# Reshaping a nanobody against FliT

The starting design is a nanobody that has no reliably modelled position on its target, the flagellar protein FliT from Bacillaceae.

Target sequence: MVIRTFHDLTVELLAVLENHTITERDDKIERITKLIDQRDGLLSRIKPPFTAEEQQLGRAALLLNQKVDHLLKLQKQEIKRDIQEINKKKRSSNKYTNPYESLSVDGVFYDKRN

Starting nanobody: QVKLEESGGGSVQTGGSLRLTCAASGRTFSNFIMGWFRQAPGKEREFVSGISWSGVVTGYADSVKGRFTISRDNAKNTVDLQMNSLKPEDTAIYYCAATDDPENLPDPDSVDYWGQGTQVTVSS

Computed backbone of the complex, before any changes:
Amino acid sequence: MVIRTFHDLTVELLAVLENHTITERDDKIERITKLIDQRDGLLSRIKPPFTAEEQQLGRAALLLNQKVDHLLKLQKQEIKRDIQEINKKKRSSNKYTNPYESLSVDGVFYDKRN
Amino acid sequence: QVKLEESGGGSVQTGGSLRLTCAASGRTFSNFIMGWFRQAPGKEREFVSGISWSGVVTGYADSVKGRFTISRDNAKNTVDLQMNSLKPEDTAIYYCAATDDPENLPDPDSVDYWGQGTQVTVSS
Repeated sequence: MVIRTFHDLTVELLAVLENHTITERDDKIERITKLIDQRDGLLSRIKPPFTAEEQQLGRAALLLNQKVDHLLKLQKQEIKRDIQEINKKKRSSNKYTNPYESLSVDGVFYDKRN
Repeated sequence: QVKLEESGGGSVQTGGSLRLTCAASGRTFSNFIMGWFRQAPGKEREFVSGISWSGVVTGYADSVKGRFTISRDNAKNTVDLQMNSLKPEDTAIYYCAATDDPENLPDPDSVDYWGQGTQVTVSS
């Protein structure tokens, strides 16, 4: 079930973002990027009609994604400070602004953009 | 390249417990979703359990839910399967598995790396 996979990837992404024991910043960034890409690849397949289980998972994923979005913004600011001499990361962060605002179904995660 | 090596198999009586360990060697163990499959004589290899990179997301086949527990230790590069309340139906060769595909984890055809397997035998 694609919505279950999306939900589980969101849980995993939140766990990575909250994990302060990852010792290598590059490993953390690589894992975050991979998880974002894997989630994005599922969005076009998340389509109504939804079962009750799918609706519940979608609502849970949306709530978790609020925390994910907040932590991603904080992570981007830390990366910015660390590499400000190079100044390359601004462009990459704009690439991943896939807004939860494009979801318009009642309590179910739904991607209107591909 | 990732190499997977299982240990902890053996023989126990019905109701007993075993703990399987999968030791991974090679780069990037922490980049893989890990799991266990099993194959009984004359049957297809079937999914038993899986665990995400962080260890937070776990999955179990219905036949083992509540009896088996999967865990991982990324510092030691190990994945463990604690098997409690063992039944004769659990008799099989158990294989450690690794994949980076979260959608297809239960499908053995999508597994990237296999261990050699360890025998678990549960007697009456």

Numbering runs sequentially along each chain, without an antibody scheme. Every structure and change in binding here comes from calculation, not experiment. Each variant is made from, and compared with, the best design so far, called the template.

## V56I and D100E

The binder's Val56 in CDR2 and Asp100 in CDR3, neither with known contacts, each gain a carbon. Does extra reach help?

Prediction: Binding is expected to weaken, and no dependable pose emerges to explain why.

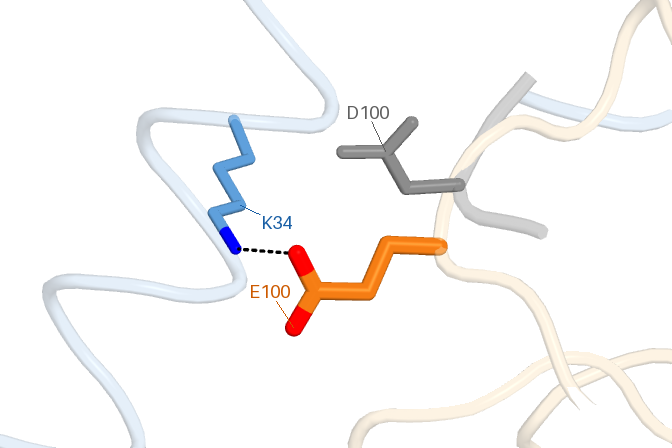
D100E with target Lys34, showing the old side chain gray, the new orange and target residues blue. In every panel, a dashed line is a polar contact in that particular model; the text follows the consensus of the predictions, so the two can differ.

## S52R, S54G and P102N

CDR2 gains a positive charge and a flexible glycine, while CDR3 loses a rigid proline. How does the binder fare?

Prediction: The calculation disfavors this variant, whose placement remains uncertain.

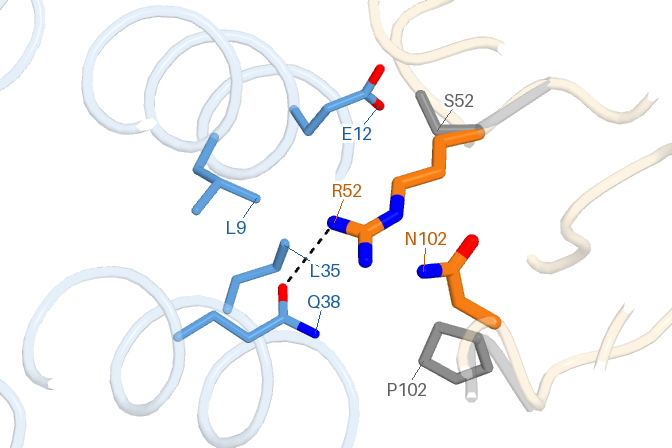
P102N and S52R with target Leu9, Glu12, Leu35 and Gln38, the old binder overlaid on the new pose.

## W53Y and E103A

What if the binder's Trp53 in CDR2 becomes a smaller aromatic and its Glu103 in CDR3 loses its charge?

Prediction: Modelled affinity falls, with no trustworthy contacts to interpret.

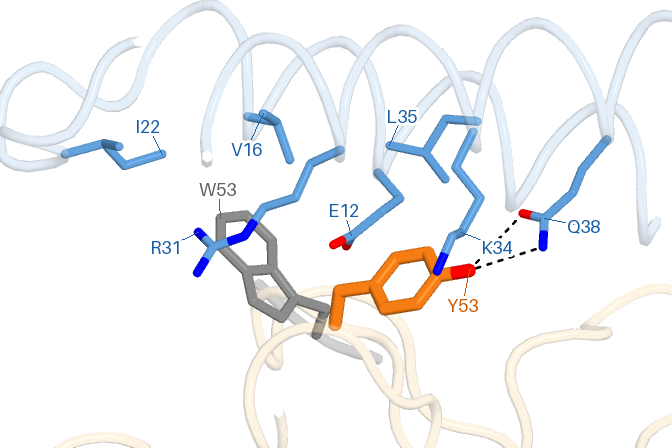
W53Y with target residues including Glu12, Arg31, Lys34 and Leu35.

## V56F and E103Y

Aromatic rings offer broad surfaces for packing. Do they suit binder positions 56 and 103?

Prediction: This is a poorer predicted binder, still without a settled position.

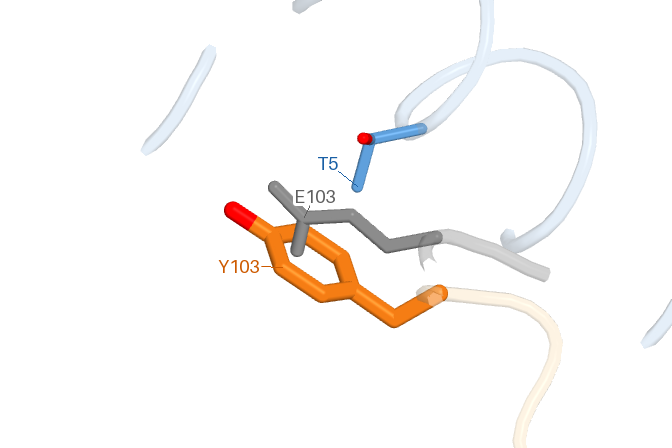
E103Y with target Thr5, the old binder overlaid on the new pose.

## S52K and D100N

Adding a lysine and neutralizing an aspartate makes the binder more positive. What follows?

Prediction: The pair is predicted to impair binding, and the pose stays unresolved.

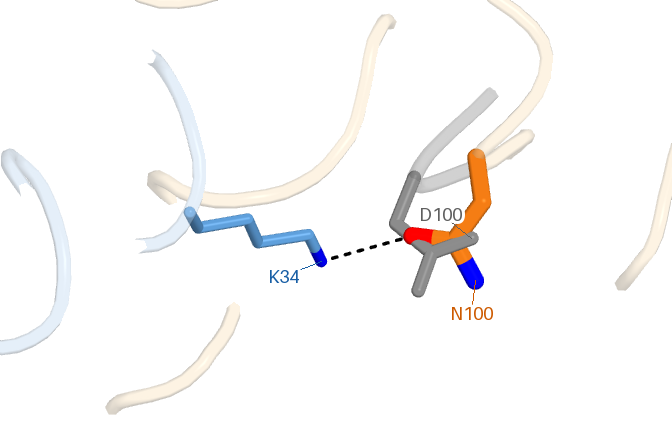
D100N with target Lys34.

## W53N and P102T

The binder's Trp53 and Pro102 give way to small polar residues. Is that a useful trade?

Prediction: Computed affinity falls, again without a reliable structure to suggest a cause.

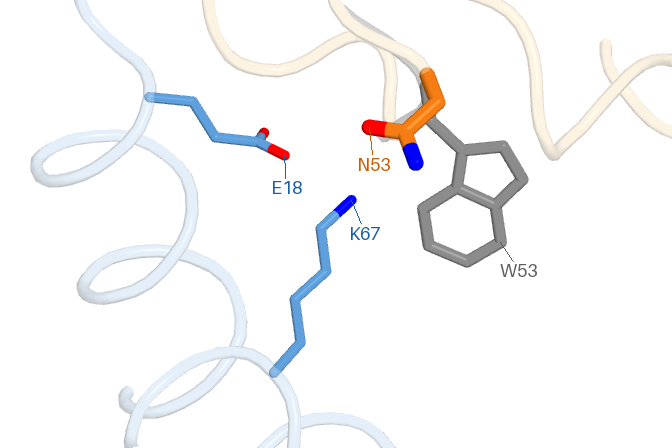
W53N with target Glu18 and Lys67, the old binder overlaid on the new pose.

## V56G and D100K

What happens when binder position 56 loses its side chain and position 100 reverses its charge?

Prediction: The variant is disfavored by the calculation and cannot be placed with confidence. The starting design remains the template.

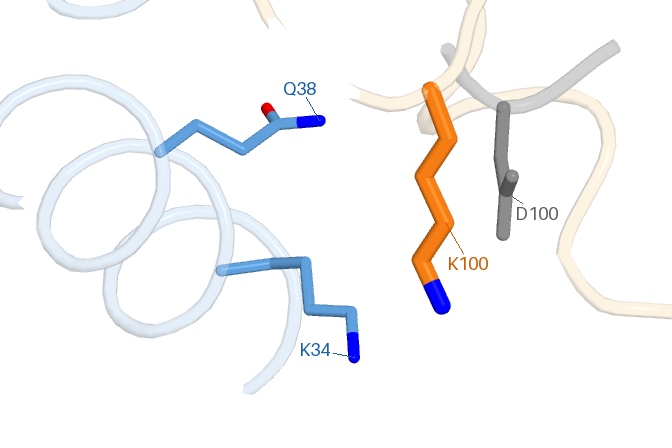
D100K with target Lys34 and Gln38.

## S30H, W53G and V57I

The binder's Ser30 in CDR1 becomes histidine, while in CDR2 Trp53 loses its side chain and Val57 grows. Which way does the prediction move?

Prediction: This is a better predicted binder, and it becomes the template.

The nanobody now has a defined position on FliT's helices. Its His30 rests against target Arg31 and shares a backbone hydrogen bond with it. Its Gly53 makes a backbone hydrogen bond with target Glu12, and its Ile57 lies against target Asp8 and Val11. Removing the bulky tryptophan may let CDR2 approach, although no single replacement can take the credit.

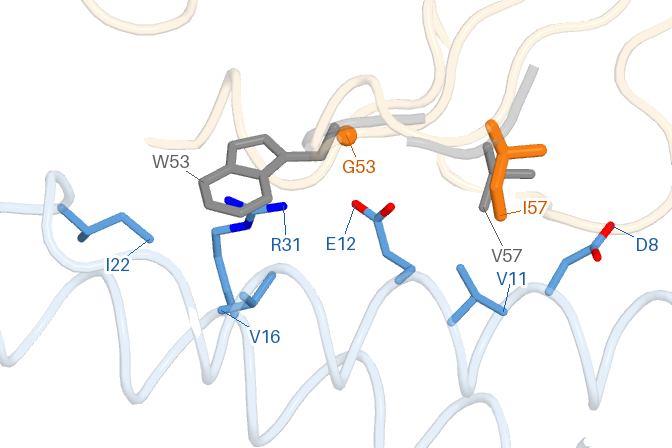
W53G and V57I with target residues including Asp8, Val11, Glu12 and Arg31.

## N31L and G53I

The binder's Asn31 in CDR1 only grazes target Glu30 and Arg31, and its Gly53 offers just the backbone bond with target Glu12. What do two branched hydrocarbon side chains do here?

Prediction: Predicted affinity rises sharply, and both replacements join the template.

Binder Leu31 packs against target Glu30, Arg31 and Lys34, with a backbone hydrogen bond to the last. Binder Ile53 keeps the Glu12 bond and reaches target Arg31 and Lys34. Nearby, binder His30 gains a hydrogen bond to target Glu30, while binder Ser52 and Ile57 settle against target Glu12. Arginine, lysine and glutamate have hydrocarbon stems beneath their charged tips, and covering these plausibly explains the gain.

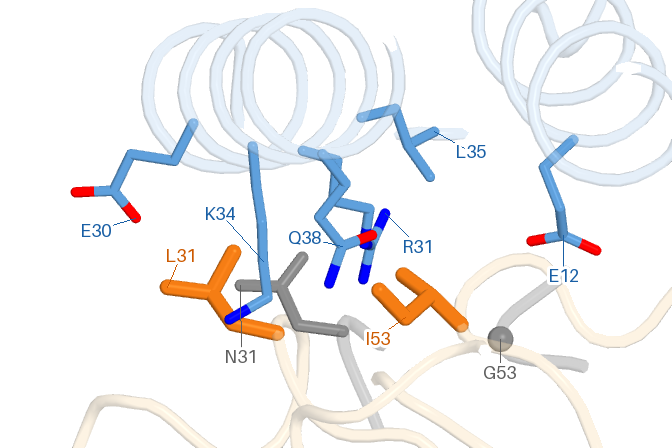
N31L and G53I with target residues including Glu12, Glu30, Arg31 and Lys34.

## S52G and S54A

The binder's Ser52 and Ser54 both hydrogen-bond to target Glu12. Ser52 also packs against it, and Ser54 adds a backbone bond. What comes of removing both hydroxyls?

Prediction: The pair is predicted to improve binding and is carried forward.

Binder Gly52 hardly reaches Glu12, but Ala54 keeps the backbone bond and packs against it, and binder Val56 gains a backbone bond to it too. Binder Ile53 shifts from target Lys34 to Leu35, and binder Leu31 loses its backbone bond to Lys34. Smaller residues may seat the loop well enough to outweigh the lost bonds, especially since hydroxyls can also bond to water.

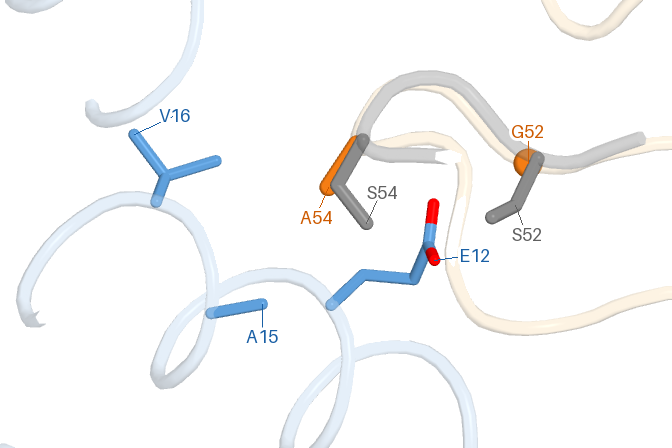
S54A and S52G with target Glu12, Ala15 and Val16.

## D107S and D109S

The binder's Asp107 and Asp109 in CDR3 make no lasting contact with FliT. Does removing their charges matter?

Prediction: Computed affinity is essentially unchanged, so the template stays. The serines do not engage the target either, which probably explains the indifference.

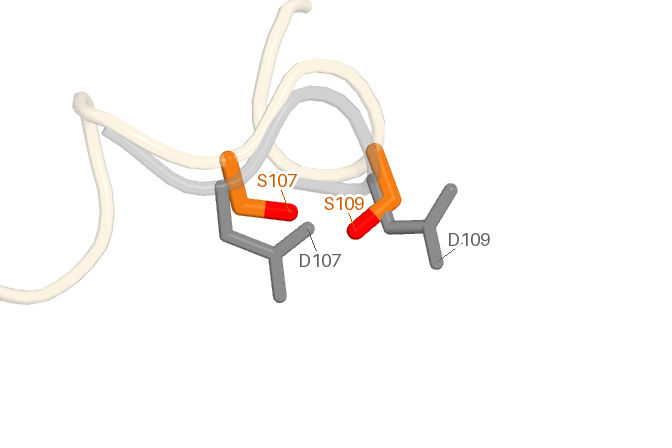
D107S and D109S, with no target residue near enough to draw.

## H30S and A54S

Binder His30 lies against target Asp27, Glu30 and Arg31 and hydrogen-bonds to Glu30. Binder Ala54 has its packing and backbone bond with target Glu12. What if both return to serine?

Prediction: The result is a poorer predicted binder, and the template is retained.

Ser54 adds a hydrogen bond to Glu12, but Ser30 keeps only the packing against Arg31. Losing the histidine's reach is a likely cost, though the two effects are not separated.

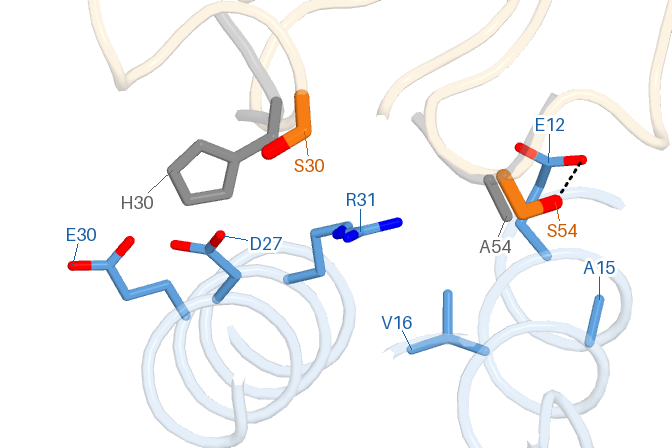
A54S and H30S with target residues including Glu12, Asp27, Glu30 and Arg31.

## I33R and D100P

Binder Ile33 in CDR1 just brushes target Gln38. Binder Asp100 forms a salt bridge with target Lys34 and a backbone hydrogen bond with Gln38. How do arginine and proline compare?

Prediction: The calculation strongly disfavors this variant, and it is set aside.

The nanobody no longer has a reliable pose. Proline cannot form the salt bridge and restricts the backbone, while arginine may bring bulk and positive charge near Lys34. Either could be responsible.

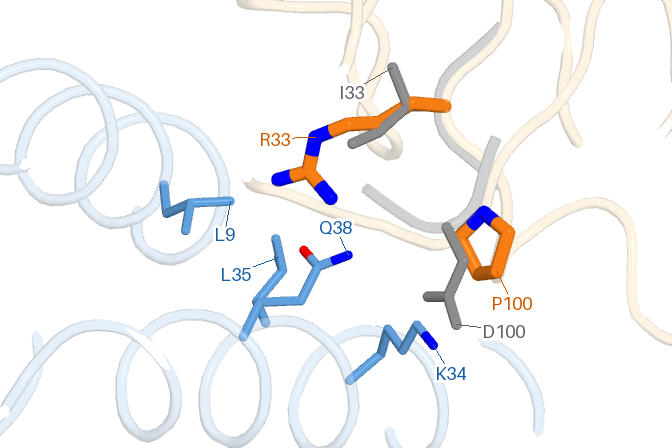
D100P and I33R with target Leu9, Lys34, Leu35 and Gln38, the variant overlaid on the earlier design's pose.

## I53Y and A54S

Binder Ile53 sits against target Arg31 and Leu35, and binder Ala54 against target Glu12, with which both make backbone bonds. What do a phenol ring and a hydroxyl bring?

Prediction: Modelled affinity falls steeply, so neither replacement is kept.

Tyr53 packs against target Lys34, Leu35 and Gln38 and hydrogen-bonds to Gln38, while Ser54 adds a bond to Glu12. However, binder Val56 and Ile57 lose their backbone bonds to Glu12. Binder His30 gains a bond to target Asp27 but stops packing against Glu30. The ring may push CDR2 out of place, though the serine could contribute. New contacts at a replacement can come at the expense of its neighbors.

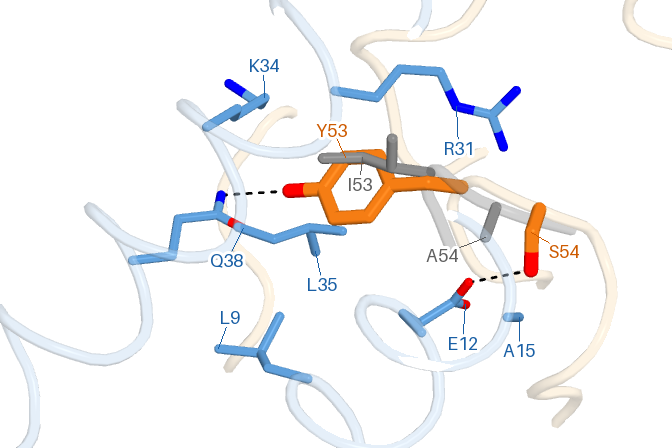
I53Y and A54S with target residues including Glu12, Lys34, Leu35 and Gln38.

## R27E, F32Y and P106D

The binder's Arg27 and Phe32 in CDR1 and Pro106 in CDR3 have no persistent target contacts. Do two acids and an added hydroxyl make a difference?

Prediction: Predicted binding stays about level, and the template stands. None of the new residues finds a steady partner on FliT.

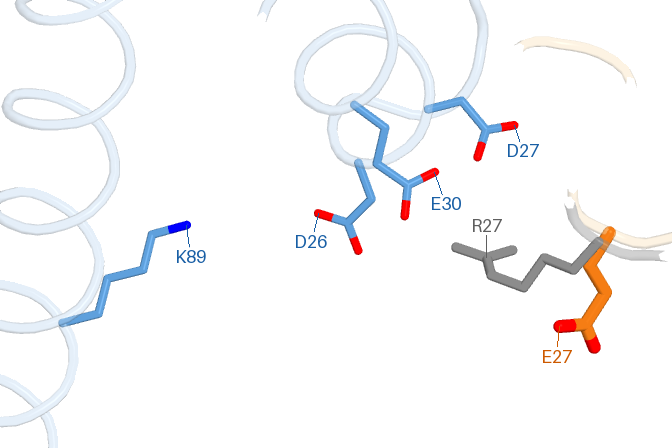
R27E with target Asp26, Asp27, Glu30 and Lys89.

## P102H and E103S

Binder Pro102 nestles against target Thr5, Leu9 and Gln38. Binder Glu103 touches target Thr5 and Leu42 and forms a salt bridge with Arg45. How do histidine and serine fare here?

Prediction: They are predicted to impair binding severely and are not adopted.

His102 packs against and hydrogen-bonds to Gln38 but loses Thr5 and Leu9, and Ser103 makes no stable contact. Lost nonpolar packing and the missing salt bridge probably both contribute.

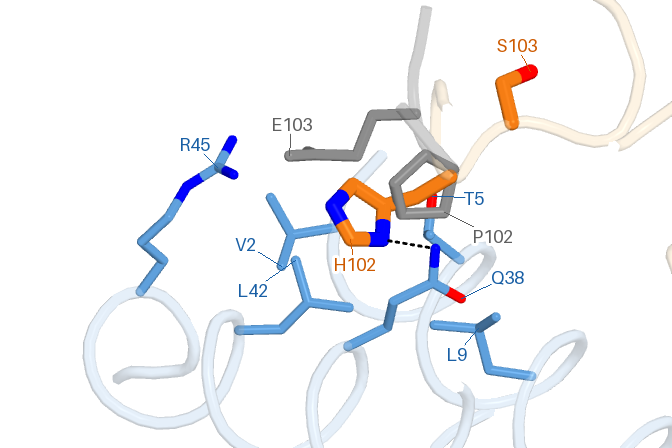
P102H and E103S with target Val2, Thr5, Leu9, Gln38, Leu42 and Arg45.

## The final design

The best design is the template reached with S52G and S54A. Relative to the start it carries S30H, N31L, S52G, W53I, S54A and V57I, and it is a far better predicted binder with a confidently modelled interface.

Final sequence: QVKLEESGGGSVQTGGSLRLTCAASGRTFHLFIMGWFRQAPGKEREFVSGIGIAGVITGYADSVKGRFTISRDNAKNTVDLQMNSLKPEDTAIYYCAATDDPENLPDPDSVDYWGQGTQVTVSS

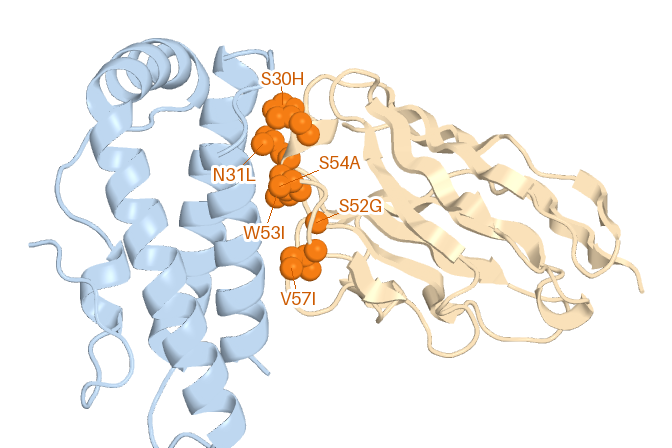
The final complex, with the target pale blue, the binder pale orange and side chains that differ from the start as orange spheres.

## What FliT wants from a binder

The predictions favor a binder that lays all three CDRs on FliT's helices, though the replacements came in groups and individual preferences are inferred. In CDR1, they favor histidine at 30 and a nonpolar leucine at 31, covering target Glu30 and Arg31. In CDR2, they favor small residues at 52 and 54 and isoleucines at 53 and 57, with positions 53, 54, 56 and 57 making backbone bonds to target Glu12. In CDR3, they favor keeping acids at 100 and 103, opposite target Lys34 and Arg45, and proline at 102 against target Thr5 and Leu9.

Binder positions 27, 32, 106, 107 and 109 appear tolerant of the replacements tried. The calculations argue against a large aromatic at 53, against combinations that remove the CDR3 salt bridges, and against gaining side-chain hydrogen bonds at the cost of CDR2's backbone fit around Glu12.